# Swapping residues in an antibody against a bacterial four helix bundle protein

The target is a bacterial four helix bundle protein.

Target sequence: MGIECFEQLDVWQESHQLVLLVYRDTGALPMDEKLGLVSQMRRSAVSVPANIAEGFKRRGTADKIRFYNIAQASLEELRYYFILCRDLEYGIAYDSSVEKAERVGKMLNALIKSIERSL

Starting antibody Fv, with heavy (H:) and light (L:) chains each numbered sequentially: VH: QVQLVESGGGVVRPGRSLRLSCAASGFTFSDYLMNWVRQAPGKGLEWVAYISDGGDKKYYRDSVKGRFTISRDDSKNTLYLQMNSLRTEDTAVYYCARQDLVPFESSFFPAIIDVWGLGTTVTVSS VL: DIVMTQSPLSLSVTPGEPASISCRSSQSLQDDDGNNFLDWYLQKPGHSPQLLIYLASNRVSGVPDRFSGSGSGTEYTLKISRVEAEDVGVYYCMQNEQNPKTFGQGTKLEIK

Structure prediction before any mutation:
Amino acid sequence: MGIECFEQLDVWQESHQLVLLVYRDTGALPMDEKLGLVSQMRRSAVSVPANIAEGFKRRGTADKIRFYNIAQASLEELRYYFILCRDLEYGIAYDSSVEKAERVGKMLNALIKSIERSL
Amino acid sequence: QVQLVESGGGVVRPGRSLRLSCAASGFTFSDYLMNWVRQAPGKGLEWVAYISDGGDKKYYRDSVKGRFTISRDDSKNTLYLQMNSLRTEDTAVYYCARQDLVPFESSFFPAIIDVWGLGTTVTVSS
Amino acid sequence: DIVMTQSPLSLSVTPGEPASISCRSSQSLQDDDGNNFLDWYLQKPGHSPQLLIYLASNRVSGVPDRFSGSGSGTEYTLKISRVEAEDVGVYYCMQNEQNPKTFGQGTKLEIK
Repeated sequence: MGIECFEQLDVWQESHQLVLLVYRDTGALPMDEKLGLVSQMRRSAVSVPANIAEGFKRRGTADKIRFYNIAQASLEELRYYFILCRDLEYGIAYDSSVEKAERVGKMLNALIKSIERSL
Repeated sequence: QVQLVESGGGVVRPGRSLRLSCAASGFTFSDYLMNWVRQAPGKGLEWVAYISDGGDKKYYRDSVKGRFTISRDDSKNTLYLQMNSLRTEDTAVYYCARQDLVPFESSFFPAIIDVWGLGTTVTVSS
Repeated sequence: DIVMTQSPLSLSVTPGEPASISCRSSQSLQDDDGNNFLDWYLQKPGHSPQLLIYLASNRVSGVPDRFSGSGSGTEYTLKISRVEAEDVGVYYCMQNEQNPKTFGQGTKLEIK
């Protein structure tokens, strides 16, 4: 049998774990970043699995690809914030965060490629 | 209830034209890839043509390319096959068939032909 | 075009006995990720075709578990563990690895 819900997608599961990691890491950022970088990082992180879930539910191929591309863009924005945190010496788990973001990115590319191949 | 109903078949002489229609109901037609498949009397299935959702990609088997045109009108939930320069070897039952993207194995969206119409008969004879 | 060859073209089976249908392709139907783009259809007498199995081994919802598909690359098999009267018809394999999509010649299954 095929997959019936977005929770069964590997890319969703990995992006959800990335969100949990971001929430944990941003809890240790300086207090003056609470309404700044903490807020931005959490928003971009949540956007990744949220757009994957929406793309899964959309029926048309163009709609699916559009939402998965939004997830890709949010992931790239988040990757920038990891670089910024590293360079500001905020003490996040940079290597594991980047590794997980790269895995999510590869899975998103594969998902989009599989839809394009079916055309 | 998902349904595909073909019409427009008939008996024609070689060299003439026919236009087949396929009325879709019970699903959002504009979201789906569509196919025509034919079956000559007493013979097997033969894929004819395919059109993407949105209508921007079309593919034909070589023996009909240049003679047949697949098209869709999403506002009317209707698939079409314009058949020009008909030959006796085009004699067949023509099926309209829906193609769906199904999520599979956590990372893959294969396309499958999941719903078939009842068919409409085209006979080309002199 | 990918040529699909089925064997046998006809078989007659005693009810309750197994049946096996082979499908061979002129080139591999497997992609780089190991997916096999081979689907199985049944056309019952007087009806349009219906999908049974996709990607070589995956049953469509509502297809009985006595139907199973296997194979990879260029060789595929559909098995029916216990044939029933409702299984009568013509079975087709189809490749969906590349356009044009192509079918095997069909295998007619009858009850003895």

Every structure and binding outcome described here is computed, not measured.

## Design 1: H:F109S

H:Phe109, in CDR-H3, nestles among target Phe56, Lys64, Leu111 and Ile115, while its backbone hydrogen-bonds to Ser114 and Ser118. Does the antibody bind better with serine here?

Result: No, predicted binding is worse. The variant has no reliable placement on the target, probably because a small polar side chain cannot fill this largely hydrophobic pocket. The starting design remains the incumbent, our best so far.

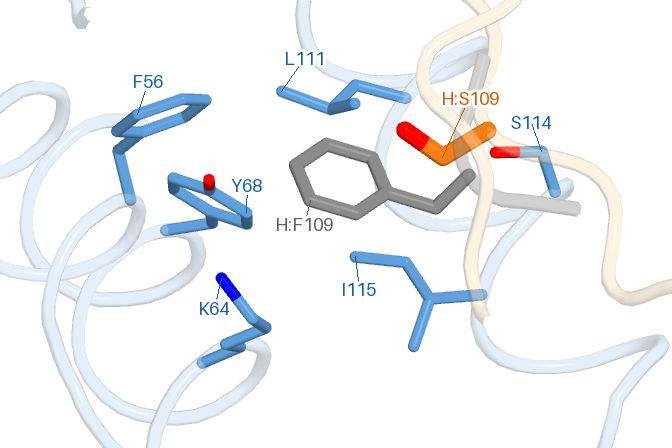
H:F109S with target Phe56, Lys64, Leu111 and Ile115, showing the old side chain in gray, the new in orange and target residues in blue. Here and below, any dashes link polar atoms that lie close in one sampled model; the text goes by what most predictions agree on, which may be fewer bonds.

## Design 2: H:Y50I

H:Tyr50, in CDR-H2, rests against target Leu119. Does an isoleucine variant bind more tightly than the incumbent?

Result: No, it is predicted to bind about as tightly. Isoleucine makes no lasting contact and backbone hydrogen bonds to target Ser118 disappear, but H:Leu101 now meets target Ile115, which may compensate. The swap is dropped.

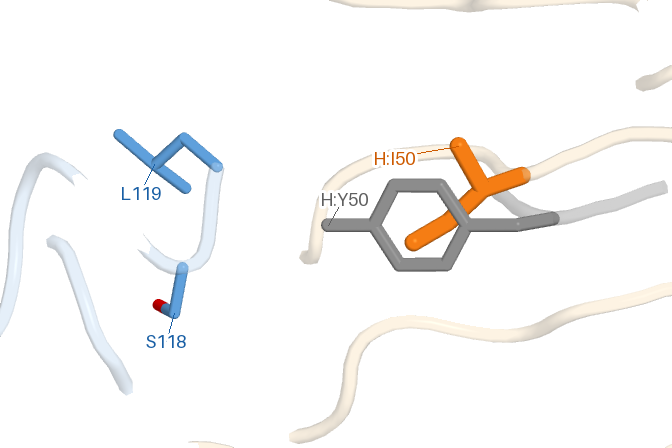
H:Y50I beside target Ser118 and Leu119.

## Design 3: H:P103E and H:F108L

In CDR-H3, H:Pro103 lies against target Ile3 and Phe56 and shares a backbone hydrogen bond with Ile3. H:Phe108 covers target Ser114. Are glutamate and leucine in their places harmful or helpful?

Result: Harmful, according to the prediction, and neither is kept. No convincing bound arrangement emerges. Putting a charge against hydrophobic residues is a plausible cause, though the two swaps cannot be separated.

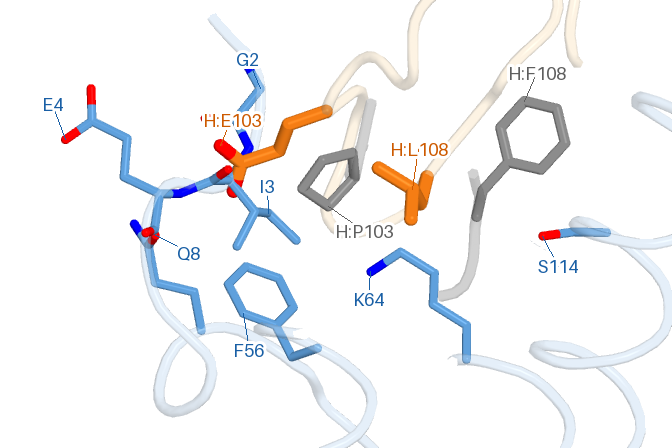
H:P103E and H:F108L, laid onto the incumbent's pose, near target Ile3, Phe56 and Ser114.

## Design 4: H:P103L and H:F109K

Leucine replaces H:Pro103 beside target Ile3 and Phe56, and lysine replaces H:Phe109 in its pocket. Would you expect poorer or stronger binding than the incumbent's?

Result: Predicted binding is poorer, with no dependable pose, so the incumbent stays. Lysine would bring a positive charge into a greasy site next to target Lys64, and losing proline may loosen the loop. Either could be responsible.

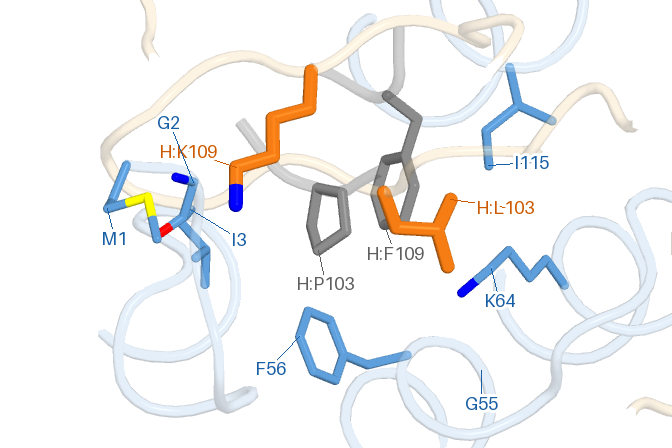
H:P103L and H:F109K, superimposed on the incumbent's pose, with target Ile3, Phe56, Lys64 and Ile115.

## Design 5: L:D31E and L:Y54H

L:Asp31, in CDR-L1, only grazes target Arg117, and the framework residue L:Tyr54 has no consistent contact. With glutamate and histidine there, should the antibody keep, gain or lose binding?

Result: It is expected to lose binding, and both swaps are discarded. The variant's position on the target is uncertain, and the sparse original contacts do not explain the loss.

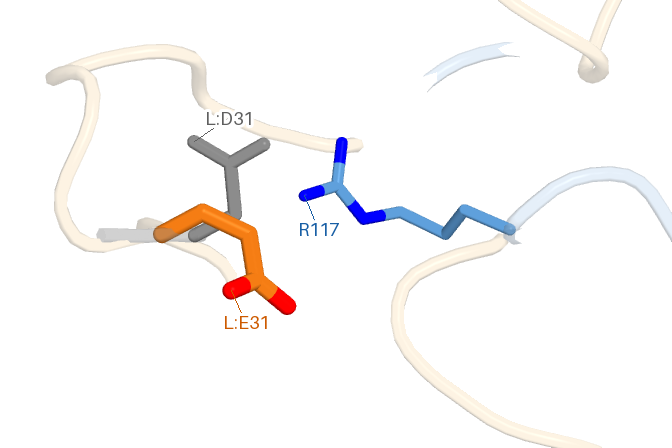
L:D31E next to target Arg117.

## Design 6: H:S106R and L:N58M

H:Ser106, in CDR-H3, sits against target Asp10, their backbones joined by a hydrogen bond. L:Asn58, in CDR-L2, brushes target Met1. Is binding better with arginine and methionine?

Result: No, it is computed to be worse, and the incumbent holds. Arginine could in principle pair with Asp10, but no trustworthy pose appears. It may be too bulky for so close an approach, although the methionine could also contribute.

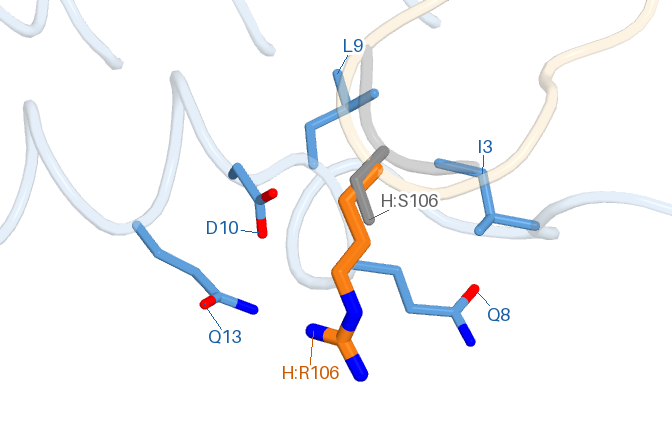
H:S106R among target Ile3, Gln8, Leu9, Asp10 and Gln13.

## Design 7: H:Y59R

H:Tyr59, in CDR-H2, makes only glancing contact with target Leu119. Does arginine give a tighter complex?

Result: No, modelled binding is about the same. Arginine also just skims Leu119, while H:Asp53 gains contact with target Gly60 and H:Leu101 with target Ile115. Position 59 seems to contribute little in this setting, and tyrosine stays.

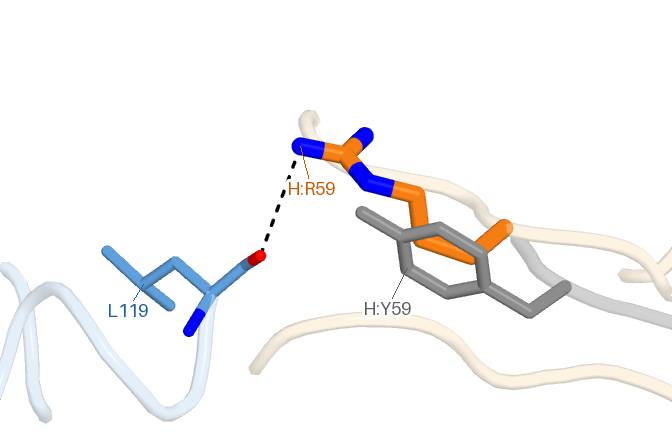
H:Y59R alongside target Leu119.

## Design 8: H:F108G

Glycine removes the ring that H:Phe108 lays over target Ser114. Does that harm or help the complex?

Result: Neither; the prediction is roughly neutral, and the swap is not adopted. Glycine scarcely reaches target Leu111 and Ser114, and H:Ser106 loses its backbone bond to target Asp10. In exchange, H:Phe104 meets target Gly2, H:Phe109 meets target Tyr68, and the H:Ser107 backbone bonds to Ser114. The loop apparently adjusts enough to do without the ring.

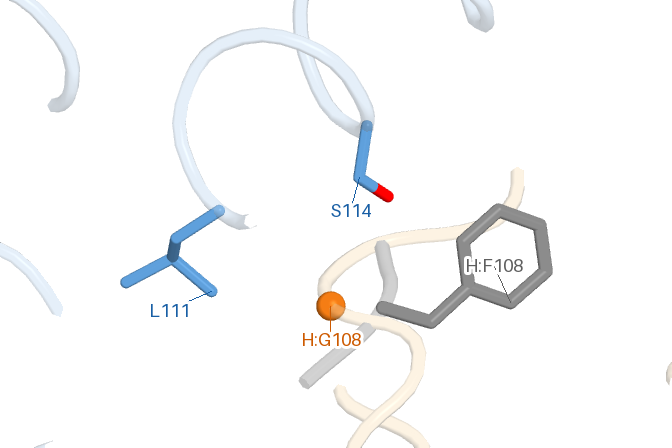
H:F108G facing target Leu111 and Ser114.

## Design 9: H:S106I

H:Ser106, the backbone partner of target Asp10, now changes alone, to isoleucine. Does this variant bind more weakly or more strongly than the incumbent?

Result: More weakly, the prediction says, so serine stays. The antibody cannot be placed with confidence. Together with the arginine design, this suggests that the spot beside Asp10 suits a small polar residue.

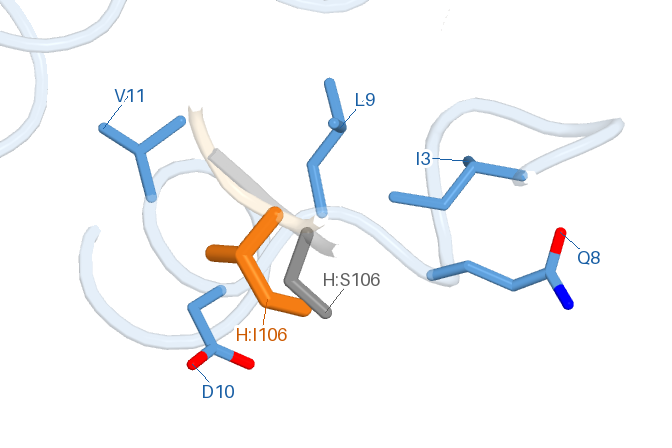
H:S106I near target Gln8, Leu9, Asp10 and Val11.

## Design 10: L:N96D

L:Asn96, in CDR-L3, has no stable contact with the target. Aspartate has a similar shape but carries a negative charge. Is the variant likely to keep, gain or lose binding?

Result: It is predicted to gain binding, and L:N96D joins the incumbent. The aspartate lightly touches target Arg117, and H:Tyr32 settles against target Arg59. Attraction to the positive Arg117 is a reasonable explanation, though no salt bridge appears.

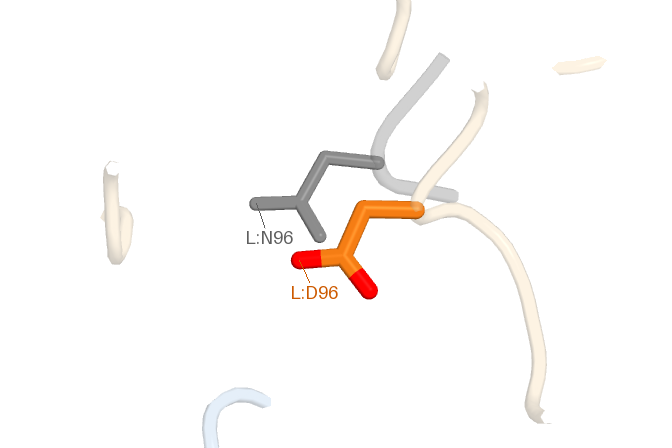
L:N96D, with no target residue near enough to draw.

## Design 11: H:E105D

H:Glu105, in CDR-H3, forms a backbone-to-backbone hydrogen bond with target Met1. Does the antibody bind better with the shorter aspartate?

Result: Yes, predicted binding improves, and H:E105D is carried forward. Aspartate gives up the Met1 bond and only grazes target Ile3, while H:Tyr32 loses its packing against target Arg59. These contacts do not account for the gain.

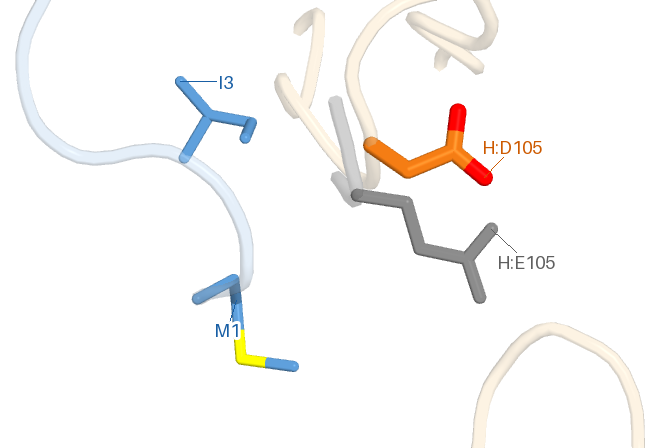
H:E105D beside target Met1 and Ile3.

## Design 12: H:F109Y

In the incumbent, H:Phe109 contacts target Leu9, Phe56, Lys64, Leu111 and Ile115. Tyrosine adds a hydroxyl to its ring. Does this variant bind more tightly?

Result: No, it is modelled to bind less tightly and is set aside. Tyrosine hydrogen-bonds to target Tyr68 but loses Leu9 and Phe56. H:Leu101 also leaves target Lys64, and H:Ala111 loses its backbone bond to target Ser118. In this loop, the new polar bond may not repay the lost contacts.

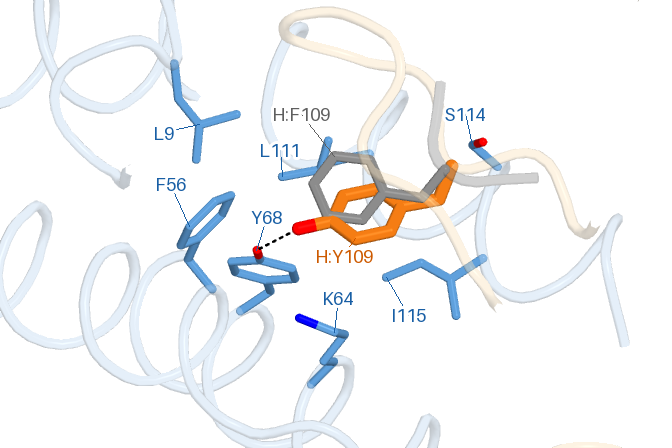
H:F109Y among target Leu9, Phe56, Lys64, Tyr68, Leu111 and Ile115.

## Design 13: H:D105A

H:Asp105 has only marginal contact with target Ile3. Is trimming it to an uncharged alanine harmful or helpful?

Result: Neither; computed binding is comparable, and aspartate stays. Alanine brushes Ile3 in much the same way, while H:Ser107 gains contact with target Ala110 and a hydrogen bond to the backbone of target Met107. A negative charge at position 105 appears unnecessary.

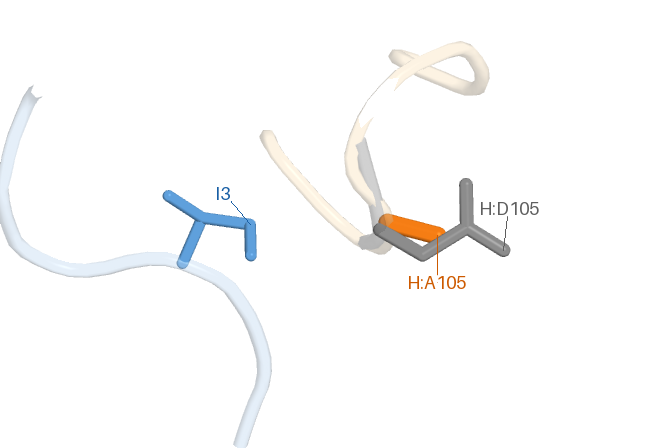
H:D105A next to target Ile3.

## Design 14: H:D53K

H:Asp53, in CDR-H2, tucks against target Gly60 and Thr61, hydrogen-bonding to both the backbone and the side chain of Thr61. Would you expect lysine to weaken or strengthen binding?

Result: Predicted binding is far weaker, with no credible pose, and the swap is rejected. Aspartate is well suited to accepting hydrogen bonds where a target loop enters a helix. Lysine's side chain cannot do that job, and nearby target Arg59 may repel it.

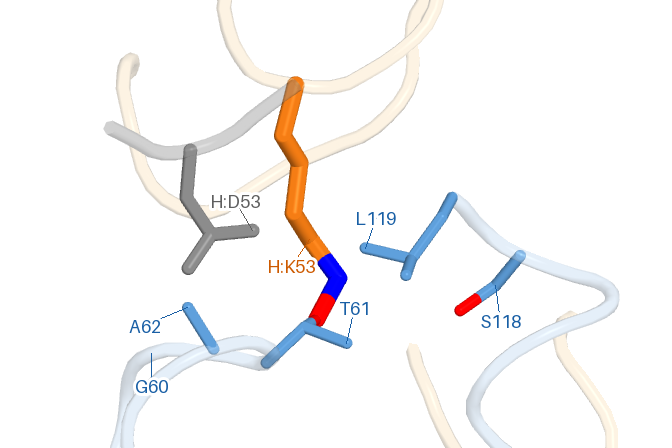
H:D53K with target Gly60, Thr61, Ala62, Ser118 and Leu119.

## Design 15: H:P110G and H:A111I

In CDR-H3, H:Pro110 skims target Ser114 and Ser118, and the H:Ala111 backbone hydrogen-bonds to Ser118. With glycine and isoleucine, should binding hold, rise or fall?

Result: It is expected to fall sharply, and neither swap is kept. Glycine has no persistent contact, while isoleucine presses against target Arg117 and Ser118 without the backbone bond. H:Phe109 also loses target Leu9. Extra flexibility, extra bulk or both may unsettle the loop, despite new contacts with target Ile3 and Asp10.

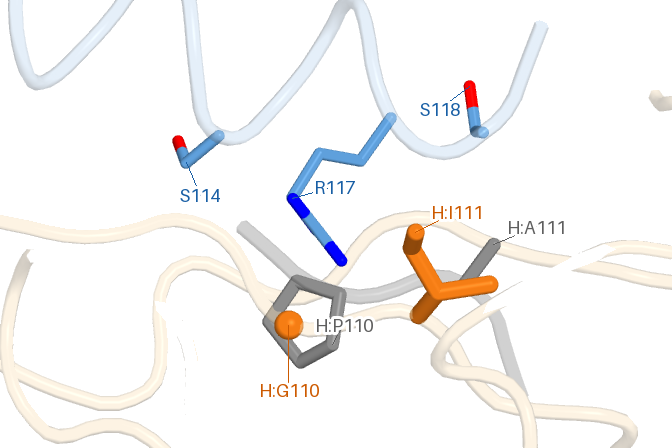
H:P110G and H:A111I opposite target Ser114, Arg117 and Ser118.

## Design 16: H:Y32Q and H:K57Y

H:Tyr32, in CDR-H1, hydrogen-bonds to target Arg59, and H:Lys57, in CDR-H2, just reaches target Leu119. Is binding better with glutamine and tyrosine, respectively?

Result: Yes, it is predicted to be better, and both swaps enter the incumbent. Glutamine makes no regular contact, but H:Tyr57 lies against Leu119. H:Tyr59 joins it and bonds to that leucine's backbone, while H:Tyr50 lets go of Leu119 and H:Leu101 of target Ile115. Aromatic cover for Leu119 may outweigh those losses, though neither swap is tested alone.

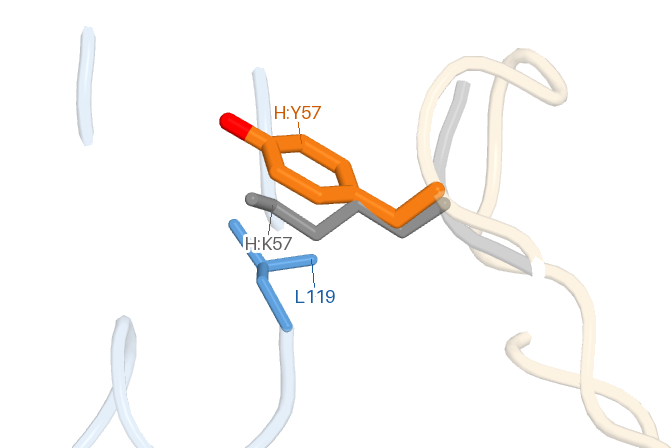
H:K57Y beside target Leu119.

## Design 17: H:F109Y and H:P110V

H:Phe109 still sits among target Leu9, Phe56, Lys64, Leu111 and Ile115, and H:Pro110 grazes target Ser118. Do tyrosine and valine together bind more tightly than the incumbent?

Result: Yes, predicted binding is tighter, and both are kept. Tyrosine trades Leu9 and Phe56 for packing against target Tyr68 and hydrogen bonds to Tyr68 and Lys64. Valine makes no lasting contact. H:Leu101 shifts from target Thr61 to Ile115 and H:Ser106 gains bonds to target Asp10, though hydrogen bonds to the backbones of target Ile3 and Ala62 go.

Tyrosine alone lowers predicted binding in design 12, so context matters. Replacing proline may let the ring seat differently, but the swaps from design 16 are also present.

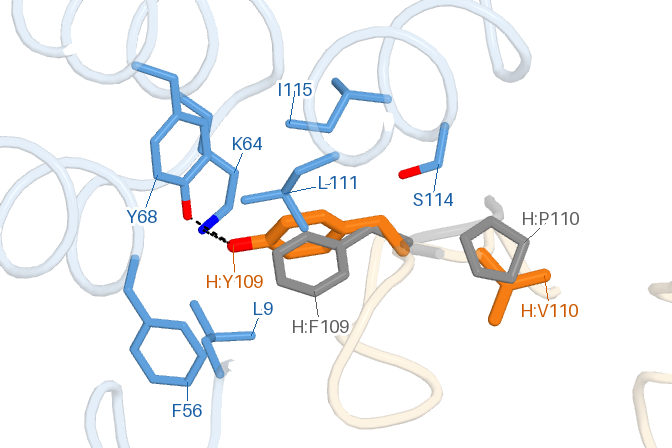
H:F109Y and H:P110V with target Phe56, Lys64, Tyr68, Leu111 and Ile115.

## What this target wants from a binder

Design 17 is the overall best, with far better predicted binding than the start and a confidently modelled interface. It carries H:Y32Q, H:K57Y, H:E105D, H:F109Y, H:P110V and L:N96D.

Final sequence: VH: QVQLVESGGGVVRPGRSLRLSCAASGFTFSDQLMNWVRQAPGKGLEWVAYISDGGDYKYYRDSVKGRFTISRDDSKNTLYLQMNSLRTEDTAVYYCARQDLVPFDSSFYVAIIDVWGLGTTVTVSS VL: DIVMTQSPLSLSVTPGEPASISCRSSQSLQDDDGNNFLDWYLQKPGHSPQLLIYLASNRVSGVPDRFSGSGSGTEYTLKISRVEAEDVGVYYCMQDEQNPKTFGQGTKLEIK

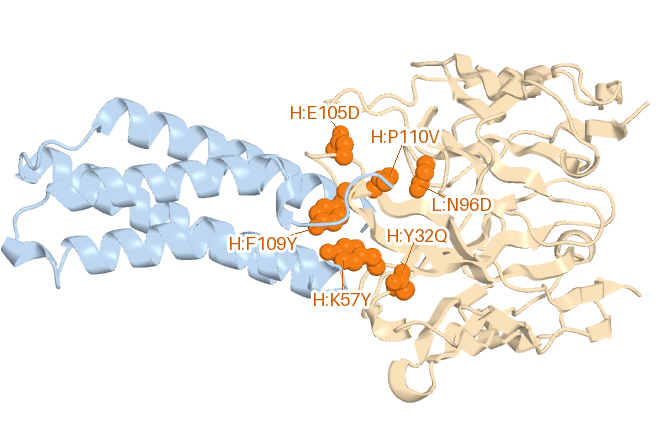
The whole final complex, with the target pale blue, the antibody pale orange and side chains that differ from the start as orange spheres.

The predictions favor an interface centered on CDR-H3, with an aromatic ring at H:109 against target Lys64, Leu111 and Ile115. Phenylalanine suits the original loop, while tyrosine comes out ahead only in the design that also has H:Val110. Around that anchor, they favor proline at H:103 against target Ile3 and Phe56, a small polar residue at H:106 beside target Asp10, and aspartate at H:53 to hydrogen-bond with target Thr61.

At the edges, the favored design covers target Leu119 with H:Tyr57 and H:Tyr59 and rests L:Phe37 on target Arg117. It also meets the target's positive charges with acids: H:Asp31 at Arg59, L:Asp33 at Lys113 and L:Asp96 near Arg117. Positions H:105 and H:108 tolerate much smaller side chains.

The predictions argue against serine at H:109, bulk at H:106 and especially lysine at H:53. Lysine at H:109, replacements for H:Pro103, L:D31E with L:Y54H, and H:P110G with H:A111I are disfavored too, though that evidence comes only from paired swaps.